The antibody fragment described here covered a loop-rich patch on an arsenate reductase family protein from the Terrabacteria group. At its heart was a loop carrying a tyrosine, a lysine and an arginine in a row, joined by an acidic stretch, the face of a helix and a few hydrophobic side chains.

Target sequence: MQFICYKRCSTCAKAKKFLDDNNIKYEYREIVEDIPTAKELKEIHKKSGKDIKKLFNTSGQKYRELNLKDKLKDMTDDEKYKLLSTDGILIKRPILLGDDFALLGFKEEEYKENLKIK

Starting binder: VH: EVQLVQSGAEVKKPGESLKISCKGSGYTSTSYWDGWVRQMPGKGLEWMGIIDNADGETRYSPSFQGQVTISADKSITTAYLQWSSLKASDTAMYYCARESPLIDFAYWGQGTLVTVSS VL: DIVMTQTPLSSPVTLGQPASISCRSSQSFPVSGGLSSVSWLQQRPGQPPRLLIYDVSKRASGVPDRFSGSGAGTDFTLKISRVEAEDVGVYYCMQTVATQDTFGGGTKVEIK

Co-folded model of the target and the binder:
């Protein structure tokens, strides 16, 4: 199970604390130094069951600077995966990637359900 | 080789403004954080705050919130620490430090001595 | 505010003997496994700080293996297995959990 994070991200810190407090084992992956490939992002998207826009860090400065709110409308899914793979700052974090799921961001209820924690 | 070079020593009077700089070279990552650390004469290290080069977000120690301004110019890989009105108690050595996504504050500047004489 | 408390304040050591520096935090930190939580810095006389250990126990590049870090929860330790003359200086622990950074008060290592 991979835990994919941006260093100094407060949401990532909360998710990591939750995982560690519950003794969950994971492989840490730094999202900028070890960016998910377009192929990996397609798999993550499929496992998440979410709209592809949820893969983007929509509150991020680079998302705004690139005017992605307007530009994503004209892109295919494969073009979106490729774009995300060019810069980890664009990717929504944290990502908890298991065999049968990918959780985007941190919601404690989603973590409890998919990790079978009470 | 990564190097952080700080601006030279400053001698100022209370009430004057000051902006000191920290210029990085040899660093190839597009994501890094620049932190500022105060060391008063004969005292330990105090974390003042940090700027995220990737999104421009700044965070301050509560003791320094509203007392200084941290900024950066990404085009010349330079971070800044700024006072609008210096106090005699601002007399100290000021260090910049740079951290990467993988390693905390791996690189340190040589220090800038600021002397504020009443 | 997370407070990092170091002991001892001063550690005079005979050359070749071990030194041990303790750091206690006001909050419990998770065990290492990614995102940095506790780091150790060395400041030699007249020099800027230098990173020794990050993420509790990982040695920074170029740091000799006589330096080791350990700990969990609230208690963290830096050990120097055999103190050398170049190890004279002040050592600081630092927590970097998420967005909050704080330093310990420092421990001066000197040769007796």
């Amino acid at each position: 199970m991979q835990f994919i994070c941006y260093k100094r991200c407060s949401t990532c810190a909360k998710a990591k604390k939750f995982l560690d407090d519950n003794n969950i084992k994971y492989e840490y992956r730094e999202i900028v130094e070890d960016i998910p490939t377009a192929k990996e992002l397609k798999e993550i998207h499929k496992k998440s069951g979410k709209d592809i826009k949820k893969l983007f860090n929509t509150s991020g400065q680079k998302y705004r600077e690139l005017n992605l709110k307007d530009k994503l409308k004209d892109m295919t899914d494969d073009e979106k995966y490729k774009l995300l793979s060019t810069d980890g700052i664009l990717i929504k974090r944290p990502i908890l990637l298991g065999d049968d799921f990918a959780l985007l961001g941190f919601k404690e209820e989603e973590y409890k359900e998919n990790l079978k924690i009470k | 080789e990564v190097q952080l070079v700080q601006s030279g020593a400053e001698v100022k009077k209370p009430g004057e403004s000051l902006k000191i700089s920290c210029k990085g070279s040899g660093y190839t990552s597009t994501s890094y954080w620049d932190g500022w650390v105060r060391q008063m004469p004969g005292k330990g290290l105090e974390w003042m705050g940090i700027i995220d080069n990737a999104d421009g977000e700044t965070r301050y120690s509560p003791s320094f919130q509203g007392q200084v301004t941290i900024s950066a110019d990404k085009s010349i890989t330079t971070a800044y620490l700024q006072w609008s009105s210096l106090k005699a108690s601002d007399t100290a050595m000021y260090y910049c430090a740079r951290e990467s996504p993988l390693i905390d504050f791996a690189y340190w500047g040589q220090g800038t001595l600021v002397t504020v004489s009443s | 505010d997370i407070v990092m408390t170091q002991t001892p304040l001063s550690s005079p050591v005979t050359l070749g003997q071990p030194a041990s520096i303790s750091c206690r935090s006001s909050q419990s930190f998770p065990v290492s496994g990614g995102l940095s939580s506790v780091s150790w810095l060395q400041q030699r006389p007249g020099q800027p700080p230098r990173l020794l250990i990050y993420d509790v126990s990982k040695r920074a590049s170029g740091v000799p293996d006589r330096f080791s870090g350990s700990g969990a929860g609230t208690d963290f330790t830096l050990k120097i297995s055999r103190v050398e003359a170049e190890d004279v200086g002040v050592y600081y622990c630092m927590q970097t959990v998420a967005t909050q950074d704080t330093f310990g008060g420092g421990t001066k290592v000197e040769i007796k």

All structures were predicted, and each outcome came from comparing computed interfaces, with nothing measured. Every design was built on, and compared with, the best one so far, called the template. Residues are numbered sequentially along each chain rather than by an antibody scheme.

At the start, heavy-chain Trp33 lay against the target's Tyr6, Lys7 and Arg8. Heavy-chain Asp104 formed a salt bridge with target Lys7, and heavy-chain Glu99 and light-chain Asp101 did the same with target Arg8.

## Design 1: Both chains at once

Heavy-chain W33F and E99D, with light-chain P30D and L35F, were predicted to destabilize the complex. The binder could not be placed reliably, so its new contacts were unknown. Shrinking heavy-chain Trp33 may have removed support for the central loop, and replacing light-chain Pro30 with aspartate may have set a negative charge against target Asp20. No single change could be blamed, and the starting binder remained the template.

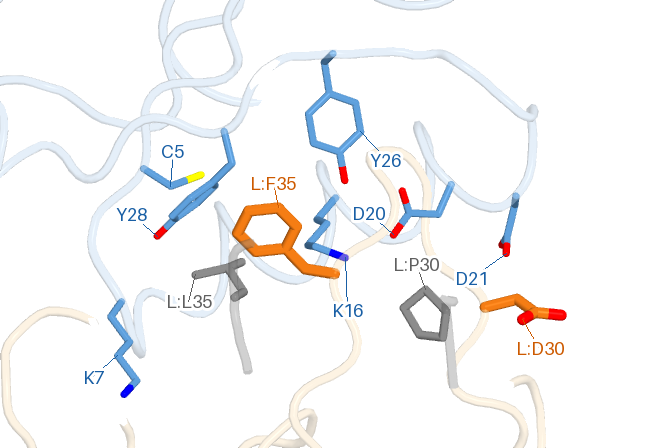
Light-chain L35F and P30D are laid onto the earlier pose, with old side chains in gray, new ones in orange, and target Cys5, Lys7, Lys16, Asp20, Asp21, Tyr26 and Tyr28 in blue. Each close-up shows one of several predicted models, with close polar atoms joined by dashes; the text counts only contacts that most of the models share.

## Design 2: Charges in CDR-H3

Pairing heavy-chain E99D with heavy-chain L102R was predicted to stabilize the complex. Where the glutamate had formed a salt bridge with target Arg8, the shorter aspartate engaged both Lys7 and Arg8. The new arginine only grazed target Glu33, against which the leucine had rested, and heavy-chain Pro101 lost contact with target Val32. Better charge matching was a plausible cause, though the two changes could not be separated. Both entered the template.

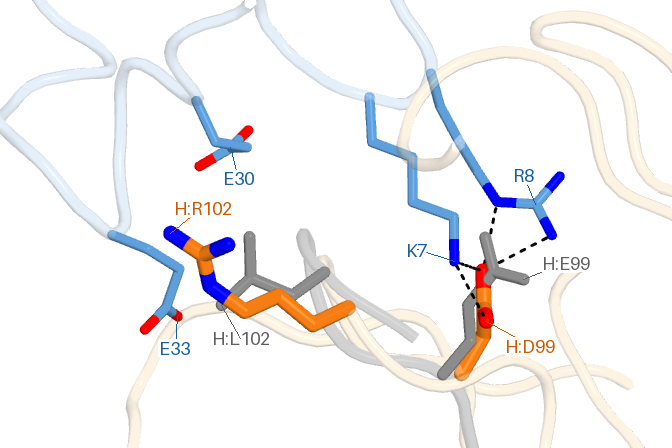
Heavy-chain E99D and L102R are shown with target Lys7, Arg8, Glu30 and Glu33.

## Design 3: Acid to amide

Heavy-chain E57N left the predicted stability about the same. Neither side chain made lasting contact with the target, which probably explained the indifference. Heavy-chain Arg59 lost its hydrogen bond to the backbone of target Arg8 at no evident cost. The change was not kept.

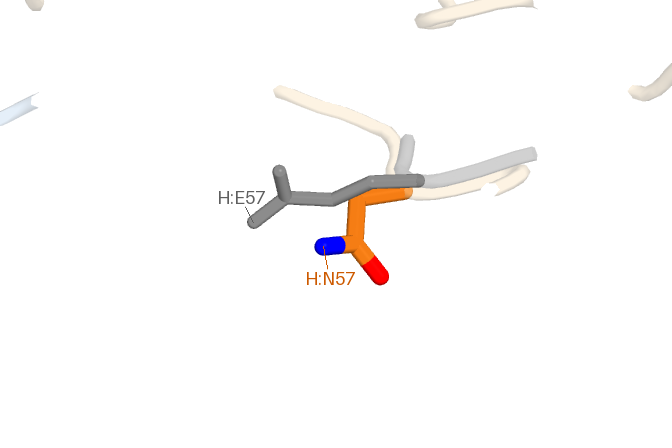
Heavy-chain E57N is shown, with no target residue near enough to draw.

## Design 4: A glutamine and a lysine

Together, heavy-chain F105Q and light-chain S32K were predicted to destabilize the complex severely. The old residues had only brushed the target, the phenylalanine at Arg8 and the serine at Lys16, and no dependable pose emerged for the variant. The new lysine might have repelled target Lys16, or the lost ring might have been supporting CDR-H3. Both changes were dropped.

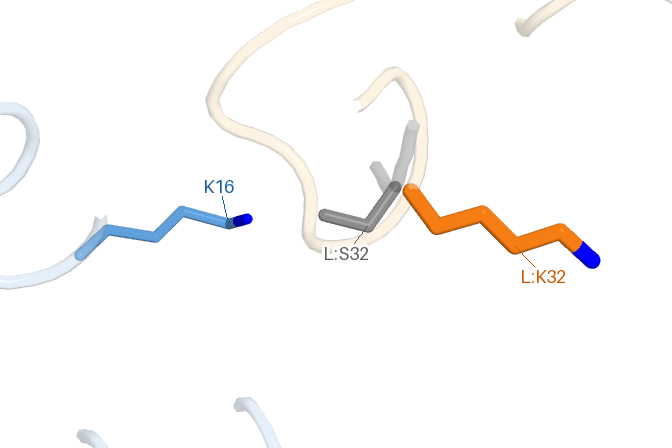
Light-chain S32K appears beside target Lys16.

## Design 5: A longer acid in CDR-H2

Heavy-chain D55E was predicted to stabilize the complex. The aspartate had scarcely reached target Gln61. The glutamate formed a salt bridge with target Arg93, hydrogen-bonded to Asn57 and the backbone of Gln61, and leaned on Ile89. Because the charge was unchanged, the likely benefit was reach, with one extra methylene bringing the carboxylate to its partners.

Elsewhere, heavy-chain Arg102 settled against target Glu33, while light-chain Leu35 lost touch with target Cys5, Lys7 and Cys12. This design became the template.

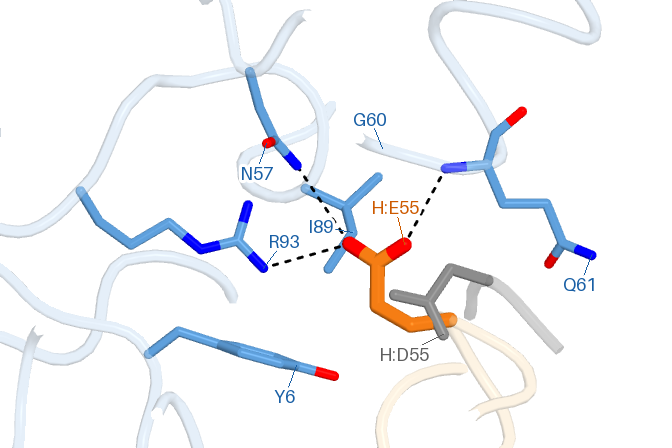
Heavy-chain D55E is shown among target Tyr6, Asn57, Gly60, Gln61, Ile89 and Arg93.

## Design 6: Proline to leucine

With heavy-chain P101L, the complex was predicted to be less stable. The proline had rested on target Glu30 and Glu33, whereas the leucine met Val32 and Glu33. Heavy-chain Arg59 also ended up near the like charge of target Arg8. That repulsion may have contributed, as may the loss of proline's restraint on the loop. The template kept its proline.

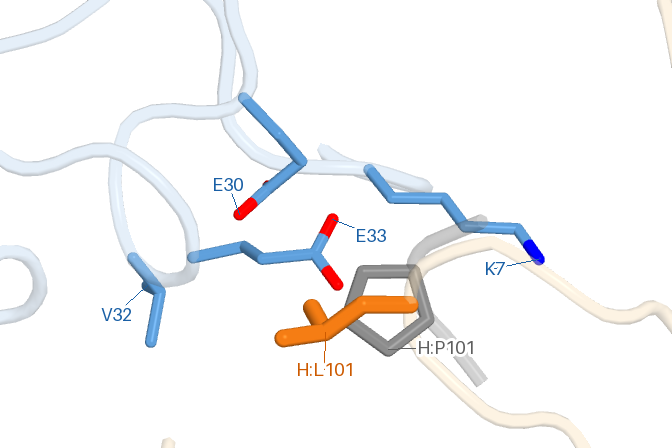
Heavy-chain P101L is shown with target Lys7, Glu30, Val32 and Glu33.

## Design 7: A charge reversal

A large destabilization was predicted for heavy-chain D52K. The aspartate had sat against target Tyr6 and hydrogen-bonded to it, and with lysine the binder's position became uncertain. A charged lysine side chain cannot accept a hydrogen bond, needs more room and might have been repelled by nearby target Arg93. The change was discarded.

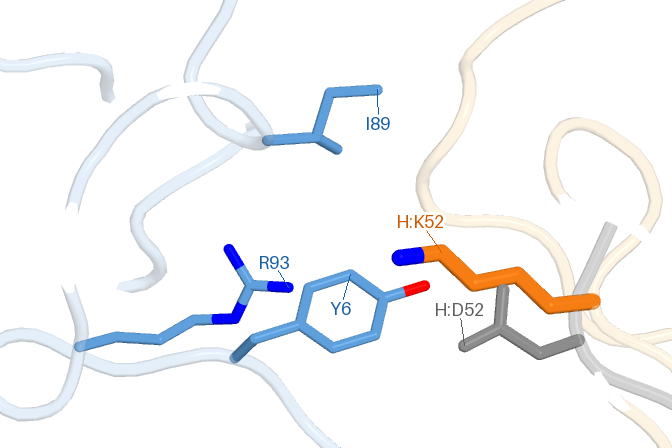
Heavy-chain D52K appears with target Tyr6, Ile89 and Arg93.

## Design 8: Proline to tyrosine

Heavy-chain P101Y was predicted to destabilize the complex. The tyrosine retained the proline's contacts with target Glu30 and Glu33 and added Tyr6, Lys7 and Val32, so the contacts did not explain the loss. Taken with the leucine result, this suggested that proline's small, rigid ring mattered more than extra surface. The template was unchanged.

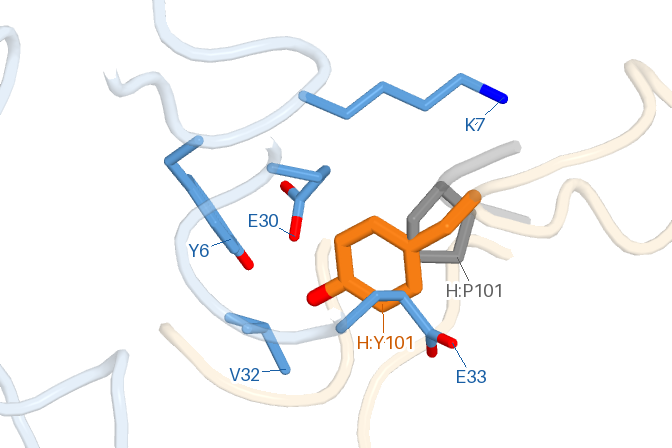
Heavy-chain P101Y is shown against target Tyr6, Lys7, Glu30, Val32 and Glu33.

## Design 9: Across the heavy-chain loops

The combination of heavy-chain W33N, R59L, S100E and R102K was predicted to destabilize the complex greatly. All the old residues had engaged the target: the tryptophan covered the central loop, heavy-chain Arg59 and Ser100 hydrogen-bonded to that loop, and heavy-chain Arg102 formed a salt bridge with target Glu33. No trustworthy pose was found. Losing the tryptophan's broad face was one plausible cause among several, and nothing was carried forward.

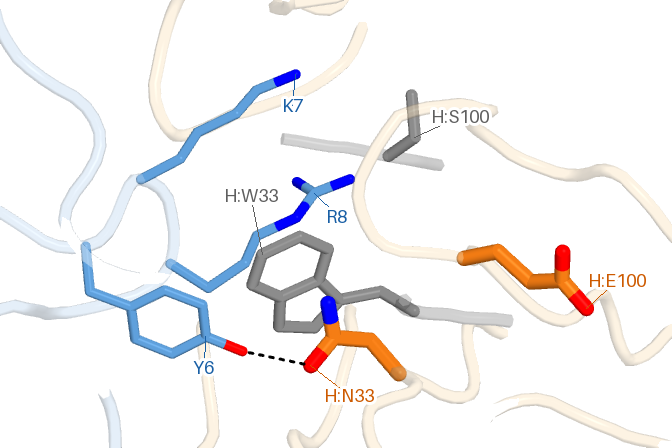
Heavy-chain W33N and S100E are shown with target Tyr6, Lys7 and Arg8.

## Design 10: CDR-H3 and CDR-L1

Heavy-chain P101G and R102D, alongside light-chain P30T and S32M, brought a steep fall in predicted stability. The aspartate gave up the arginine's salt bridge to target Glu33 and only skimmed Lys7 and Glu33. The glycine lost the proline's packing but made a backbone hydrogen bond to target Lys7, while heavy-chain Ser100 lost its own.

In the light chain, the threonine traded contact with target Asp20 for a backbone hydrogen bond to Lys16. The methionine exchanged a hydrogen bond to target Asp20 for packing against Lys16, Tyr26 and Tyr28. A looser CDR-H3 presenting an acid to an acidic surface may have outweighed these new contacts. The template stood.

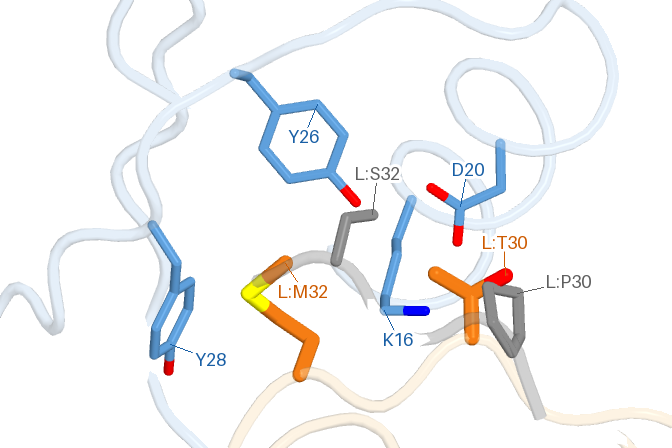
Light-chain S32M and P30T are shown with target Lys16, Asp20, Tyr26 and Tyr28, the old binder laid onto the new pose.

## Design 11: Leucine to phenylalanine

On its own, light-chain L35F was predicted to leave stability essentially unchanged. The leucine had touched target Lys16 and Tyr28, and the ring extended that footprint to Cys5, Lys7, Cys12 and Ala13. The site appeared to tolerate a larger hydrophobic group, but the contacts did not reveal why no gain followed. Leucine stayed in the template.

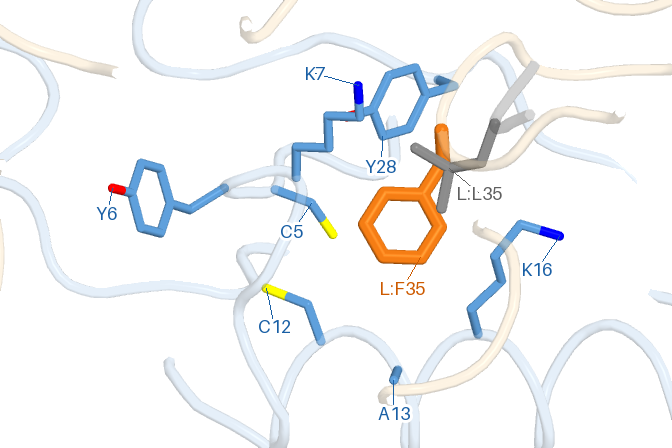
Light-chain L35F is shown among target Cys5, Tyr6, Lys7, Cys12, Ala13, Lys16 and Tyr28.

## Design 12: An added methyl group

Light-chain S32T was predicted to stabilize the complex. Its own contacts did not account for this, since the serine's hydrogen bond to target Asp20 gave way to a glancing touch on Lys16. The benefit may have been indirect: light-chain Leu35 regained target Cys5 and Cys12, and light-chain Ala98 came to rest on target Arg8. The threonine joined the template.

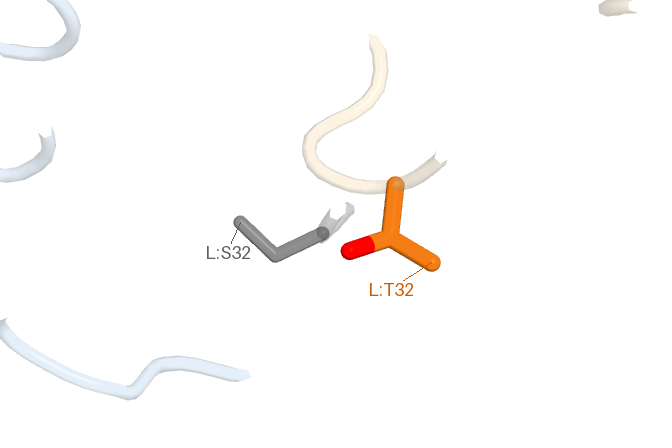
Light-chain S32T is shown with the old binder laid onto the new pose and no target residue near enough to draw.

## Design 13: Swapping rings and acids

Heavy-chain W33E, D52V and F105E, plus light-chain G33Y, were predicted to destabilize the complex sharply. Heavy-chain Glu33 hydrogen-bonded to target Tyr6 and touched Arg8, but lacked the tryptophan's packing against Tyr6 and Lys7. The valine still met target Tyr6, without the aspartate's hydrogen bond. Heavy-chain Glu105 found no consistent partner, and the new tyrosine only brushed target Tyr28.

Heavy-chain Glu55 and Lys74 also lost their hydrogen bonds to target Gln61, and the former left target Ile89. The grip around the central loop seemed to have loosened, and all four changes were set aside.

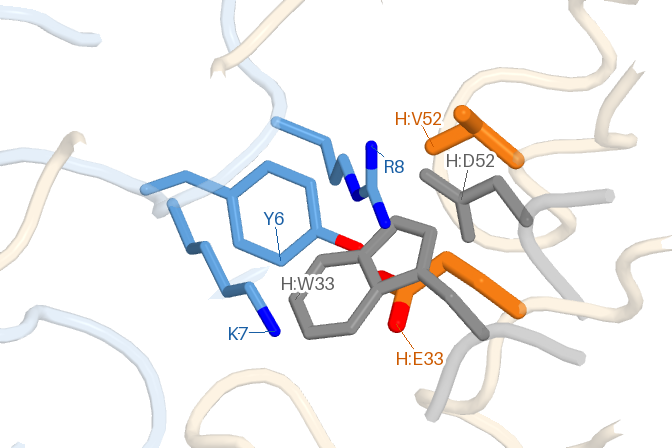
Heavy-chain W33E and D52V appear with target Tyr6, Lys7 and Arg8.

## Design 14: More hydrophobic side chains

As a group, heavy-chain S31A, T58I, R59W and A106V were predicted to stabilize the complex. The alanine kept the serine's contact with target Val32 and added Ile89, which heavy-chain Glu55 released. The tryptophan lay against target Arg8, replacing the arginine's hydrogen bond to its backbone. Heavy-chain positions 58 and 106 had no persistent target contact before or after.

Heavy-chain Asp99 also gained packing against target Lys7, and light-chain Pro30 and Thr32 gained hydrogen bonds to target Lys16, the proline through its backbone. An aromatic face may suit target Arg8 better than another positive charge does, but no change was tested alone. All four were kept.

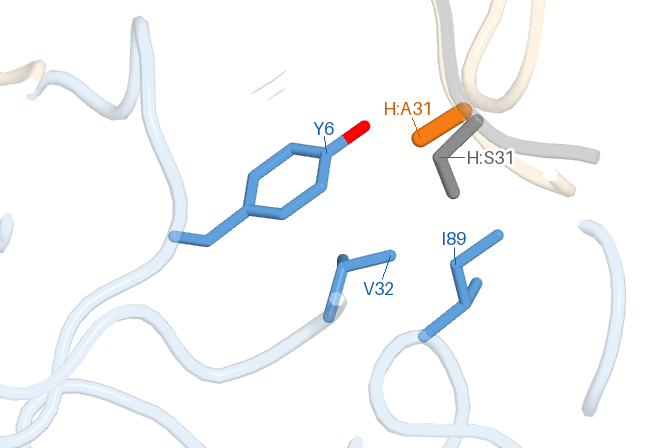
Heavy-chain S31A is shown with target Tyr6, Val32 and Ile89.

## What the predictions favored

Design 14 was the best overall, with a confidently modelled interface and a complex predicted to be far more stable than at the start. It carried heavy-chain S31A, D55E, T58I, R59W, E99D, L102R and A106V, and light-chain S32T.

Final binder: VH: EVQLVQSGAEVKKPGESLKISCKGSGYTSTAYWDGWVRQMPGKGLEWMGIIDNAEGEIWYSPSFQGQVTISADKSITTAYLQWSSLKASDTAMYYCARDSPRIDFVYWGQGTLVTVSS VL: DIVMTQTPLSSPVTLGQPASISCRSSQSFPVTGGLSSVSWLQQRPGQPPRLLIYDVSKRASGVPDRFSGSGAGTDFTLKISRVEAEDVGVYYCMQTVATQDTFGGGTKVEIK

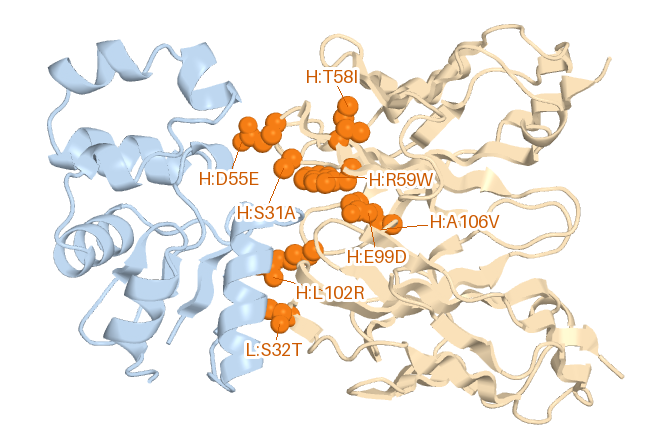
The whole final complex is shown with the target in pale blue, the binder in pale orange and the side chains that differ from the start as orange spheres.

The predictions favored surrounding the target's central loop with acids and aromatic rings. Aspartates at heavy-chain 99 and 104 and light-chain 101 met the charges of target Lys7 and Arg8, tryptophans at heavy-chain 33 and 59 supplied packing, and heavy-chain Asp52 hydrogen-bonded to target Tyr6. The clearest single lesson was an acid at heavy-chain 55 long enough to reach target Arg93.

Facing target Glu30 and Glu33, the preferred binder had a rigid proline at heavy-chain 101 and a positive arginine at 102. Near target Lys16 and Tyr28, it had a small polar threonine at light-chain 32 and a hydrophobic residue at light-chain 35, where leucine and phenylalanine did about equally well.

The predictions argued directly against lysine at heavy-chain 52 and bulky replacements for heavy-chain Pro101. Every design that replaced heavy-chain Trp33 or Phe105 also lost predicted stability, though always alongside other changes, so both rings looked safer left in place. Above all, added contact alone did not ensure a gain, and this surface seemed to favor matched charge and suitable reach over bulk.